# Editing a minibinder against WhiA

The target is the DNA-binding protein WhiA from Metamycoplasma hominis.

Target sequence: MENKSFSQLVKEEIMSFQLKKQEKFFLMAGIIYCCSVKNNEAKLVINNIKIRTYILNLCNELKISYTYTKKNEISINTNFLTNVSVKYQGKFFAGLFLSSGSIINGRTNHLELKFNDLINAENALSILNSHGLEFKKIIRKQKIIIYLKKIENICDFLKAIETIESYYLFEDGKIQRDFYNSANRITNLDVYNQERIAKANLEFIKNYQFIKENNLLDEFSVEELTLFELKLNSLDSSLNELSLLLETKNIKKSRSALNHFLIKLKKITKKYQKK

Starting binder sequence: PSPASREFRRRAIGLLRLYREMANIMAEEAREAGSRKELEETRELVKLVYSLFIARLNELYSIYGEGEEDAKLFQYVKDKIDAIYEQVMAIFSQ

Folding the sequences together gives this model.
Amino acid sequence: MENKSFSQLVKEEIMSFQLKKQEKFFLMAGIIYCCSVKNNEAKLVINNIKIRTYILNLCNELKISYTYTKKNEISINTNFLTNVSVKYQGKFFAGLFLSSGSIINGRTNHLELKFNDLINAENALSILNSHGLEFKKIIRKQKIIIYLKKIENICDFLKAIETIESYYLFEDGKIQRDFYNSANRITNLDVYNQERIAKANLEFIKNYQFIKENNLLDEFSVEELTLFELKLNSLDSSLNELSLLLETKNIKKSRSALNHFLIKLKKITKKYQKK
Amino acid sequence: PSPASREFRRRAIGLLRLYREMANIMAEEAREAGSRKELEETRELVKLVYSLFIARLNELYSIYGEGEEDAKLFQYVKDKIDAIYEQVMAIFSQ
């Protein structure tokens, strides 16, 4: 659970949108578009609890009725569609991706949208391709799947649904290379899971500020203090990157040596906080 | 895009994502503060971290940023950091 797929990263960006009420209706219309509708009900299966909770909160905000029919399966009333002029645009397709989209990790990257309704799949395909995206269609395991294979088209889709952060990450190429060469790439996983890095950074800042505020700088060498200042001013930098930066200041220290400097900072801080 | 511009794009997005996580942690610490002293310490930490991230963003742009698209990305990231900062600072205005 510490590692997030690129699909999850895109979906988390969609869930972070600050939307006006009309845009929330467009998003919700997109969310249910993958479904066949029976008796004004759309049946939606969402296994991820964060995504499911978001969708239910959206239903509550928009006063859209729903019921659980099974674990992870929600029946959503579609009557709101009769009172909303749905625009088949970025927010709508963001909603469709949130409920039915994935970016597949394998020998090639591709983006998929899965449907239970053929008519809605055909319409989505037509609309998206009218904008030059080049979606193709296949039927697999009784689902209708529309998909993109070309990186340029996947990038265009990410821009079209306004997931700008995900677009720039995907365009960089490191995510695509990580999918092909996961044994030889490590940076992709660190990009997706920032919580551990964020906690470590806040601990470092608190410790270094404590040292400065309590006149404890004499406990440390010039090399150690130089590392702490560089780290404070580039919290996004890895220890390897900091090692390279220190070389430009004629300090040659390995990643392991720099880690020992940070361990010392924590140790000295704890020592003097007990007093 | 050039190697420098690719580096800017990668670093700017990474910086925004890191700031968002650090801001979330500090916001939770502020909501859970058990004393006025703890609340004020967290408030000063929020201000410090914001200033560090803005300075870092400016530095990355000065080193790596090229052209109109990178300028737009710079502004996007800055606006997002500013918005997050304002949301967190609102906790202390109660």
């Amino acid at each position: 659970m510490e590692n997030k797929s690129f699909s999850q990263l895109v979906k988390e960006e969609i869930m972070s949108f600050q939307l006006k009420k009309q845009e929330k209706f467009f998003l919700m219309a997109g969310i249910i578009y993958c479904c066949s509708v029976k008796n004004n009900e759309a049946k939606l299966v969402i296994n991820n609890i964060k995504i499911r909770t978001y969708i239910l909160n959206l239903c509550n905000e928009l006063k859209i009725s729903y019921t659980y029919t099974k674990k992870n399966e929600i029946s959503i009333n579609t009557n709101f569609l009769t009172n909303v002029s749905v625009k088949y645009q970025g927010k709508f397709f963001a909603g469709l991706f949130l409920s039915s989209g994935s970016i597949i990790n394998g020998r090639t990257n591709h983006l998929e949208l899965k449907f239970n309704d053929l008519i809605n799949a055909e319409n989505a395909l037509s609309i998206l391709n009218s904008h030059g995206l080049e979606f193709k269609k296949i039927i697999r395991k009784q689902k209708i799947i529309i998909y993109l294979k070309k990186i340029e088209n996947i990038c265009d889709f990410l821009k079209a649904i306004e997931t700008i952060e995900s677009y720039y990450l995907f365009e960089d190429g490191k995510i695509q290379r990580d999918f092909y060469n996961s044994a030889n790439r490590i940076t992709n996983l660190d990009v997706y899971n920032q919580e551990r890095i964020a906690k470590a950074n806040l601990e470092f800042i608190k410790n270094y500020q404590f040292i400065k505020e309590n006149n404890l700088l004499d406990e440390f060498s010039v090399e150690e203090l130089t590392l702490f200042e560089l780290k404070l001013n580039s919290l996004d930098s890895s220890l390897n990157e900091l090692s390279l930066l220190l070389e430009t200041k004629n300090i040659k220290k390995s990643r392991s040596a720099l880690n020992h400097f940070l361990i010392k900072l924590k140790k000295i801080t704890k020592k003097y906080q007990k007093k | 895009p050039s190697p420098a511009s690719r580096e800017f794009r990668r670093r700017a997005i990474g910086l925004l994502r890191l700031y968002r996580e650090m801001a979330n942690i500090m916001a939770e610490e502020a909501r859970e503060a058990g004393s006025r002293k703890e609340l004020e310490e967290t408030r000063e930490l929020v201000k410090l971290v914001y200033s560090l991230f803005i300075a870092r963003l400016n530095e990355l742009y000065s080193i790596y940023g090229e052209g109109e698209e990178d300028a737009k990305l710079f502004q996007y990231v800055k606006d997002k950091i500013d918005a997050i900062y304002e949301q967190v600072m609102a906790i202390f205005s109660q």

All structures here are computed, and the effect of each edit is inferred from those predictions rather than measured.

## Q87D

The Q87D variant should bind about as well as the starting design, our first baseline. Binder position 87 lies in helix 3 and makes no lasting contact with the target as either glutamine or aspartate. The added negative charge apparently has little to act on, and the edit is not kept.

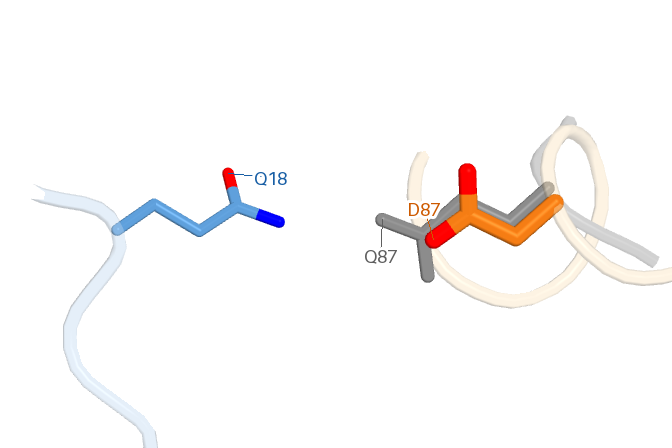
Q87D near target Q18, with the old side chain in gray, the new one in orange and the target in blue. Throughout, dashed lines are the polar contacts of just the one model drawn; the text follows the consensus of the predictions, so the two can differ.

## I13Q/L18H

It seems from the prediction that I13Q/L18H favors binding. Both positions are in binder helix 1. I13 rests against target E165, Y168 and L169, whereas the polar Q13 only grazes E171. L18 lies against target I197, A198, L235 and D236. H18 keeps I197 and A198, gives up the others and hydrogen-bonds to N201.

Nearby, binder R10 leaves target D172, while binder L16 and R17 lose their contacts with target E165. Binder E21 settles against target A198, close to the like-charged E195. A design can thus shed contacts and still fare better, though this variant alone cannot say which edit helps. Both enter the baseline.

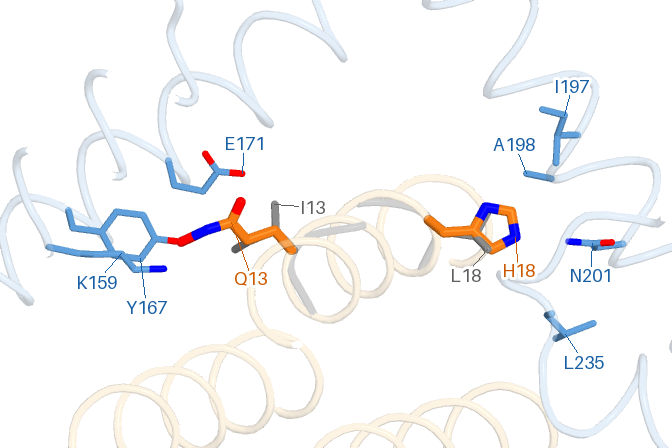
I13Q/L18H with target E171, I197, A198, N201 and L235, the old binder overlaid on the new pose.

## R56Q/E59M

R56Q/E59M is worth a look, because it is predicted to impair binding severely. In binder helix 2, R56 lies along the target loop at S234 and D236 and forms a salt bridge with D236. Q56 still touches S234 and hydrogen-bonds to D236 and the L235 backbone, but it has no charge to offer. Binder R11 also loses its salt bridge to target E241.

Binder position 59 only brushes target N233 before and after. That makes R56Q the likelier cause, although the edits are not separated. Neither is kept.

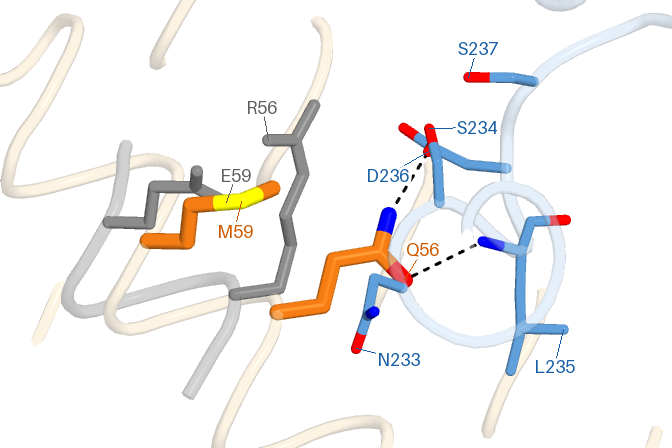
R56Q/E59M beside the target stretch from N233 to S237.

## R11E/Y76R

If R11E/Y76R is applied, predicted binding drops sharply. R11, in binder helix 1, forms salt bridges with target D236 and E241. Glutamate removes them and sets a negative charge beside D236, where repulsion is expected. In helix 3, binder Y76 leans on target Y168, while R76 finds no stable partner.

The binder shifts on the target, parting its F53 from target L235 and its L73 from target Y168. The charge reversal is a plausible cause, but either edit could contribute. The baseline stands.

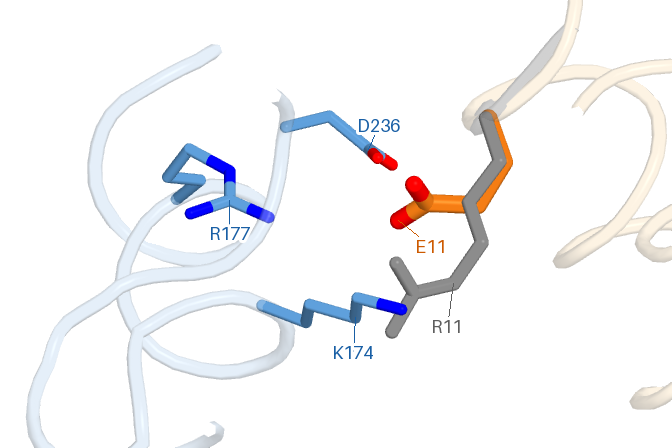
R11E with target K174, R177 and D236, the old binder overlaid on the new pose.

## E21A

With E21A in place, the model has the target engaged about as well as by the baseline. E21, in binder helix 1, sits against target E195 and A198. The short A21 only skims Q194 and A198, and binder H18 loses its contact with A198. Removing an acid from beside another acid looks attractive, but any relief may be small or offset by the lost packing. E21 stays.

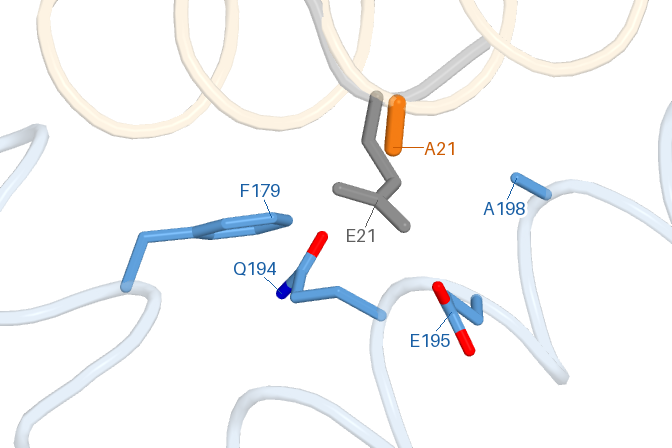
E21A among target F179, Q194, E195 and A198.

## R11M/E21D

The R11M/E21D variant should bind far less tightly than the baseline. Methionine is long and flexible like arginine, but it is uncharged. Binder M11 loses the salt bridges to target D236 and E241, holds no other contact, and the pose moves. Binder D21 withdraws to a light touch on target Q194 and A198.

Since alanine at 21 makes a similar retreat harmlessly, suspicion falls on R11M. Position 11 seems to need charge as well as reach. Neither edit is carried forward.

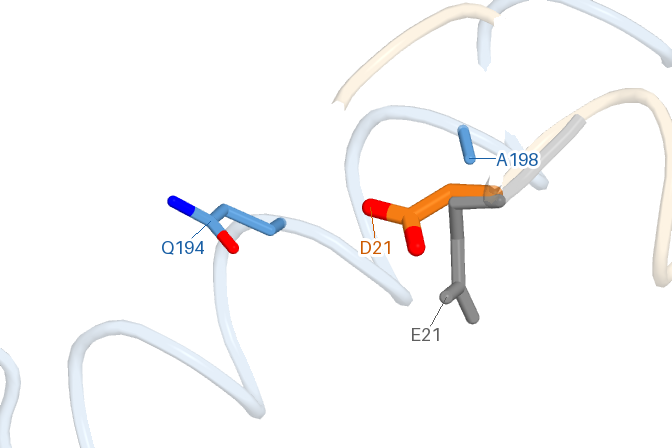
E21D with target Q194 and A198, the old binder overlaid on the new pose.

## E21K

It seems that E21K is inconsequential for predicted binding. Lysine at binder position 21 could in principle pair with target E195, yet it only brushes Q194, E195 and A198, with no salt bridge. With glutamate, alanine and lysine all faring alike, this position appears to contribute little. The baseline keeps E21.

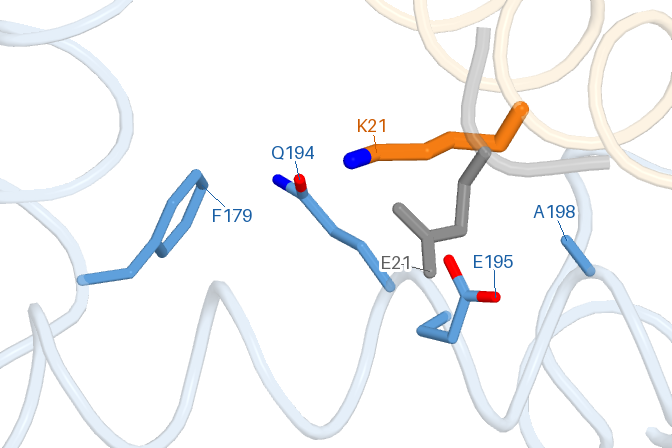
E21K among target F179, Q194, E195 and A198.

## R20L/R56K

R20L/R56K deserves a look, because it weakens binding in the model. Binder position 20, in helix 1, stays clear of the target with either side chain. Binder K56 retains a positive charge but no longer pairs with target D236. It instead lies against S234, hydrogen-bonding to it and to the N233 backbone.

The pose changes, and binder R11 loses target E241 while binder L73 loses target Y168. Arginine's longer reach and broad guanidinium group may matter at 56, although R20L could share the blame. Both edits are dropped.

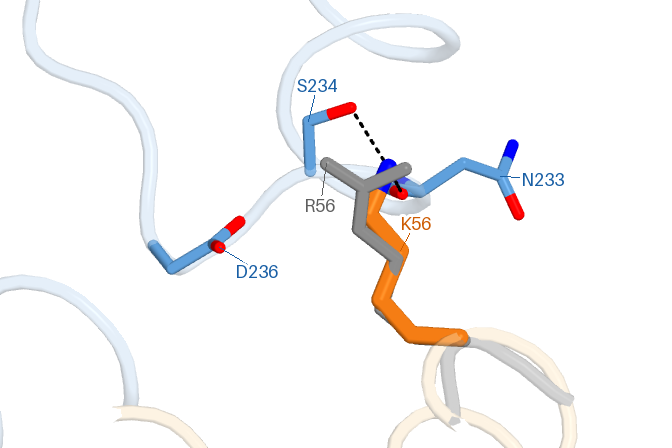
R56K with target N233, S234 and D236, the old binder overlaid on the new pose.

## R11Q/M26A

If R11Q/M26A is applied, binding is expected to go down. Binder Q11 only grazes target D236, with none of arginine's salt bridges. Farther along helix 1, binder M26 makes a hydrophobic contact with target L202 that alanine can hardly reach.

As the binder repositions, its H18 trades target A198 and N201 for D236, its M22 gains target L235, and its L73 leaves target Y168. Each edit removes a plausible source of attraction, so the loss cannot be assigned to just one. The baseline is unchanged.

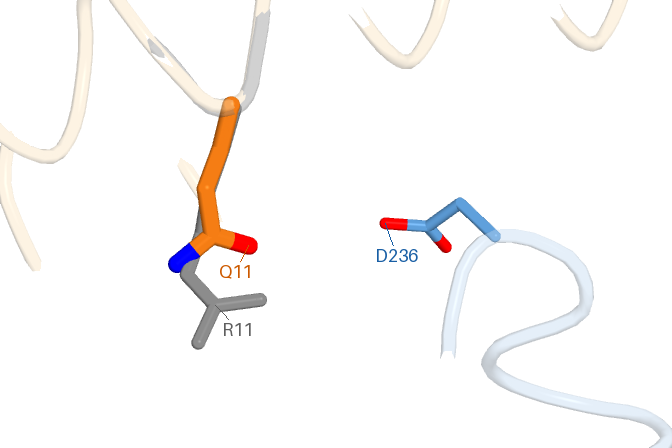
R11Q with target D236, the old binder overlaid on the new pose.

## L15R

With L15R in place, the target is predicted to be engaged far worse than by the baseline. L15, in binder helix 1, rests against target D236, and R15 turns that contact into a salt bridge. However, the binder shifts, separating its E21 from target A198 and its L73 from target Y168.

In the baseline, D236 already pairs with binder R11 and R56, so another arginine may crowd the site with bulk and positive charge. A new salt bridge has to be judged along with what it displaces. L15 stays.

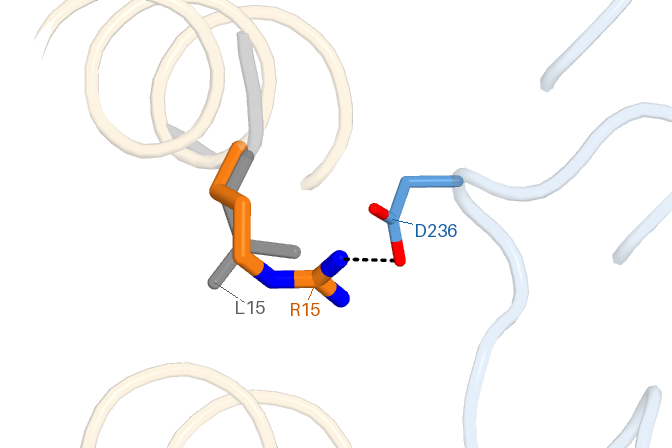
L15R with target D236, the old binder overlaid on the new pose.

## H18L

The H18L variant should bind more tightly than the baseline. Restoring the binder's original leucine gives up the hydrogen bond to target N201 and the contact with I197. In exchange, L18 keeps A198 and reaches L235 and D236, spanning the target helix and the neighboring loop. A nonpolar side chain probably suits the surface formed by A198 and L235 better than histidine does.

H18L enters the baseline. Because leucine outperforms histidine here, the earlier gain from I13Q/L18H appears to come from I13Q.

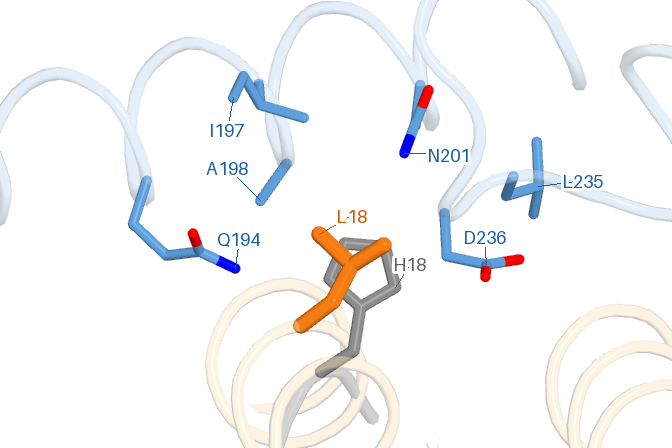
H18L among target Q194, I197, A198, N201, L235 and D236.

## M22S/R56Y

It seems that M22S/R56Y is strongly unfavorable to predicted binding. M22, in binder helix 1, spreads across target A198, N201 and L202, whereas the small, polar serine retains only L202. Binder Y56 lies against target N233, S234 and D236 and hydrogen-bonds to S234 and D236, but loses arginine's salt bridge and its hydrogen bond to S237.

The pose shifts. Some contacts appear, including binder R9 with target F179, but binder R11 loses target E241 and binder L15 loses target D236. Lost packing at 22 and lost charge pairing at 56 could both matter. Neither edit is kept.

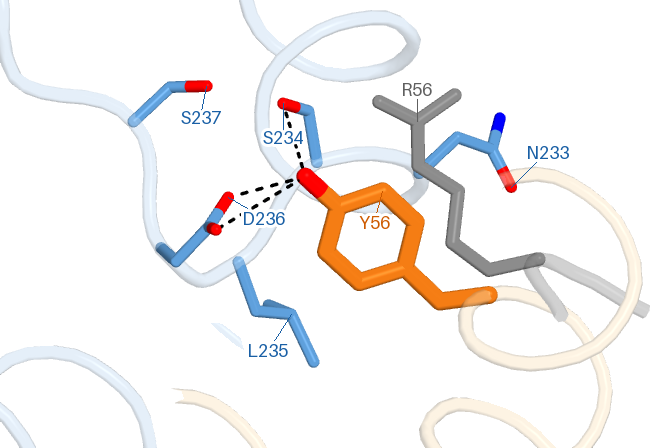
R56Y beside the target stretch from N233 to S237.

## L60Q

L60Q is worth a look, because it leaves computed binding about where it was. L60, in binder helix 2, only skims target D236, and glutamine makes no persistent contact. The pose moves and binder L73 meets target F179, so a shift need not be harmful. Position 60 seems peripheral, and the baseline keeps leucine.

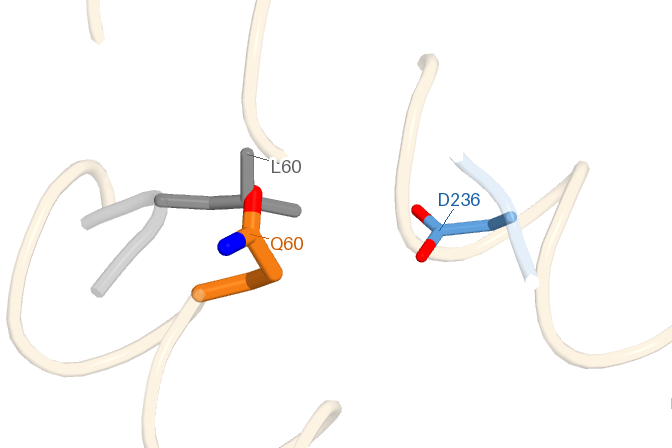
L60Q near target D236.

## Q13I/Y76R

If Q13I/Y76R is applied, predicted binding stays roughly flat. Binder Q13 has only a glancing contact with target I175, while the restored isoleucine rests on E165 and Y168. Binder position 76 moves from target Y168 to I164 as tyrosine becomes arginine.

Undoing I13Q might be expected to hurt. Y76R may compensate, but the contacts do not settle this. The result also points toward R11E as the main problem in R11E/Y76R. The baseline stands.

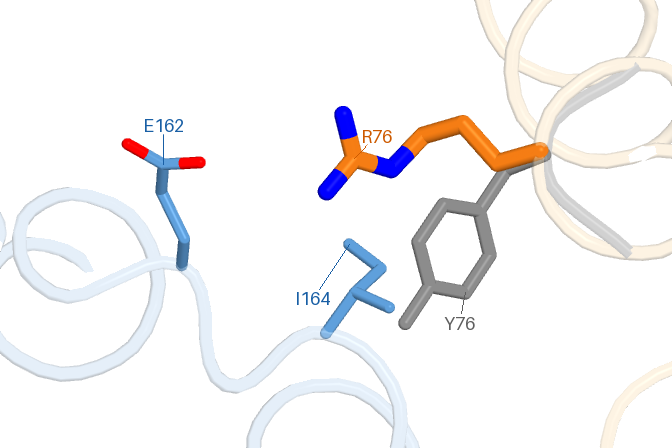
Y76R with target E162 and I164, the old binder overlaid on the new pose.

## The final design

Final binder sequence: PSPASREFRRRAQGLLRLYREMANIMAEEAREAGSRKELEETRELVKLVYSLFIARLNELYSIYGEGEEDAKLFQYVKDKIDAIYEQVMAIFSQ

The best design differs from the start only by I13Q, since position 18 has returned to leucine. It is predicted to bind far better than the start, with a confidently modelled interface. Q13 hardly touches the target, so direct contacts do not explain the gain.

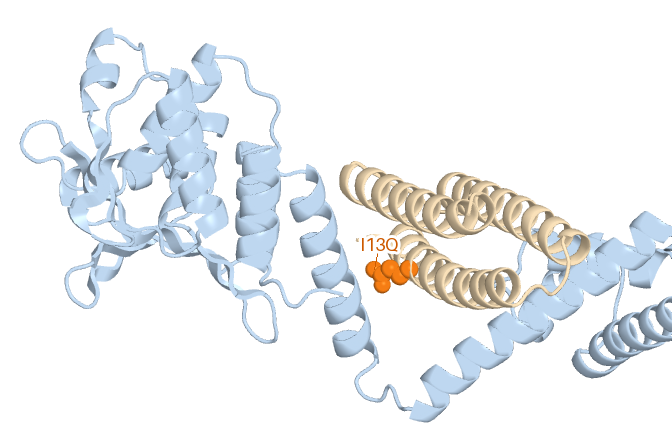
The final complex, with the target in pale blue, the binder in pale orange and the I13Q side chain as orange spheres.

## What the predictions favor

The predictions favor arginine at binder positions 11 and 56, with R11 pairing with target D236 and E241, and R56 with D236. Every variant that replaces either fares worse, even with lysine at 56, though each also carries a second edit. Beside them, leucine is favored over arginine at 15 and over histidine at 18, where it reaches target A198 and L235.

The modelled interface also relies on sizeable nonpolar side chains. Binder M22, I25, M26 and L45 gather around target L202, while binder L52 and F53 cover target L232 and L235. Binder E29 pairs with target K206, and binder L48 touches target Q209. Of these, only M22 and M26 are edited, each shortened within a pair of edits that weakens predicted binding.

Glutamine is favored at binder position 13 when Y76 is present, and positions 21, 60 and 87 tolerate the single edits tried. The predictions argue against adding another arginine at 15, shrinking the side chains around target L202, and trading the salt bridges to target D236 for hydrogen bonds alone.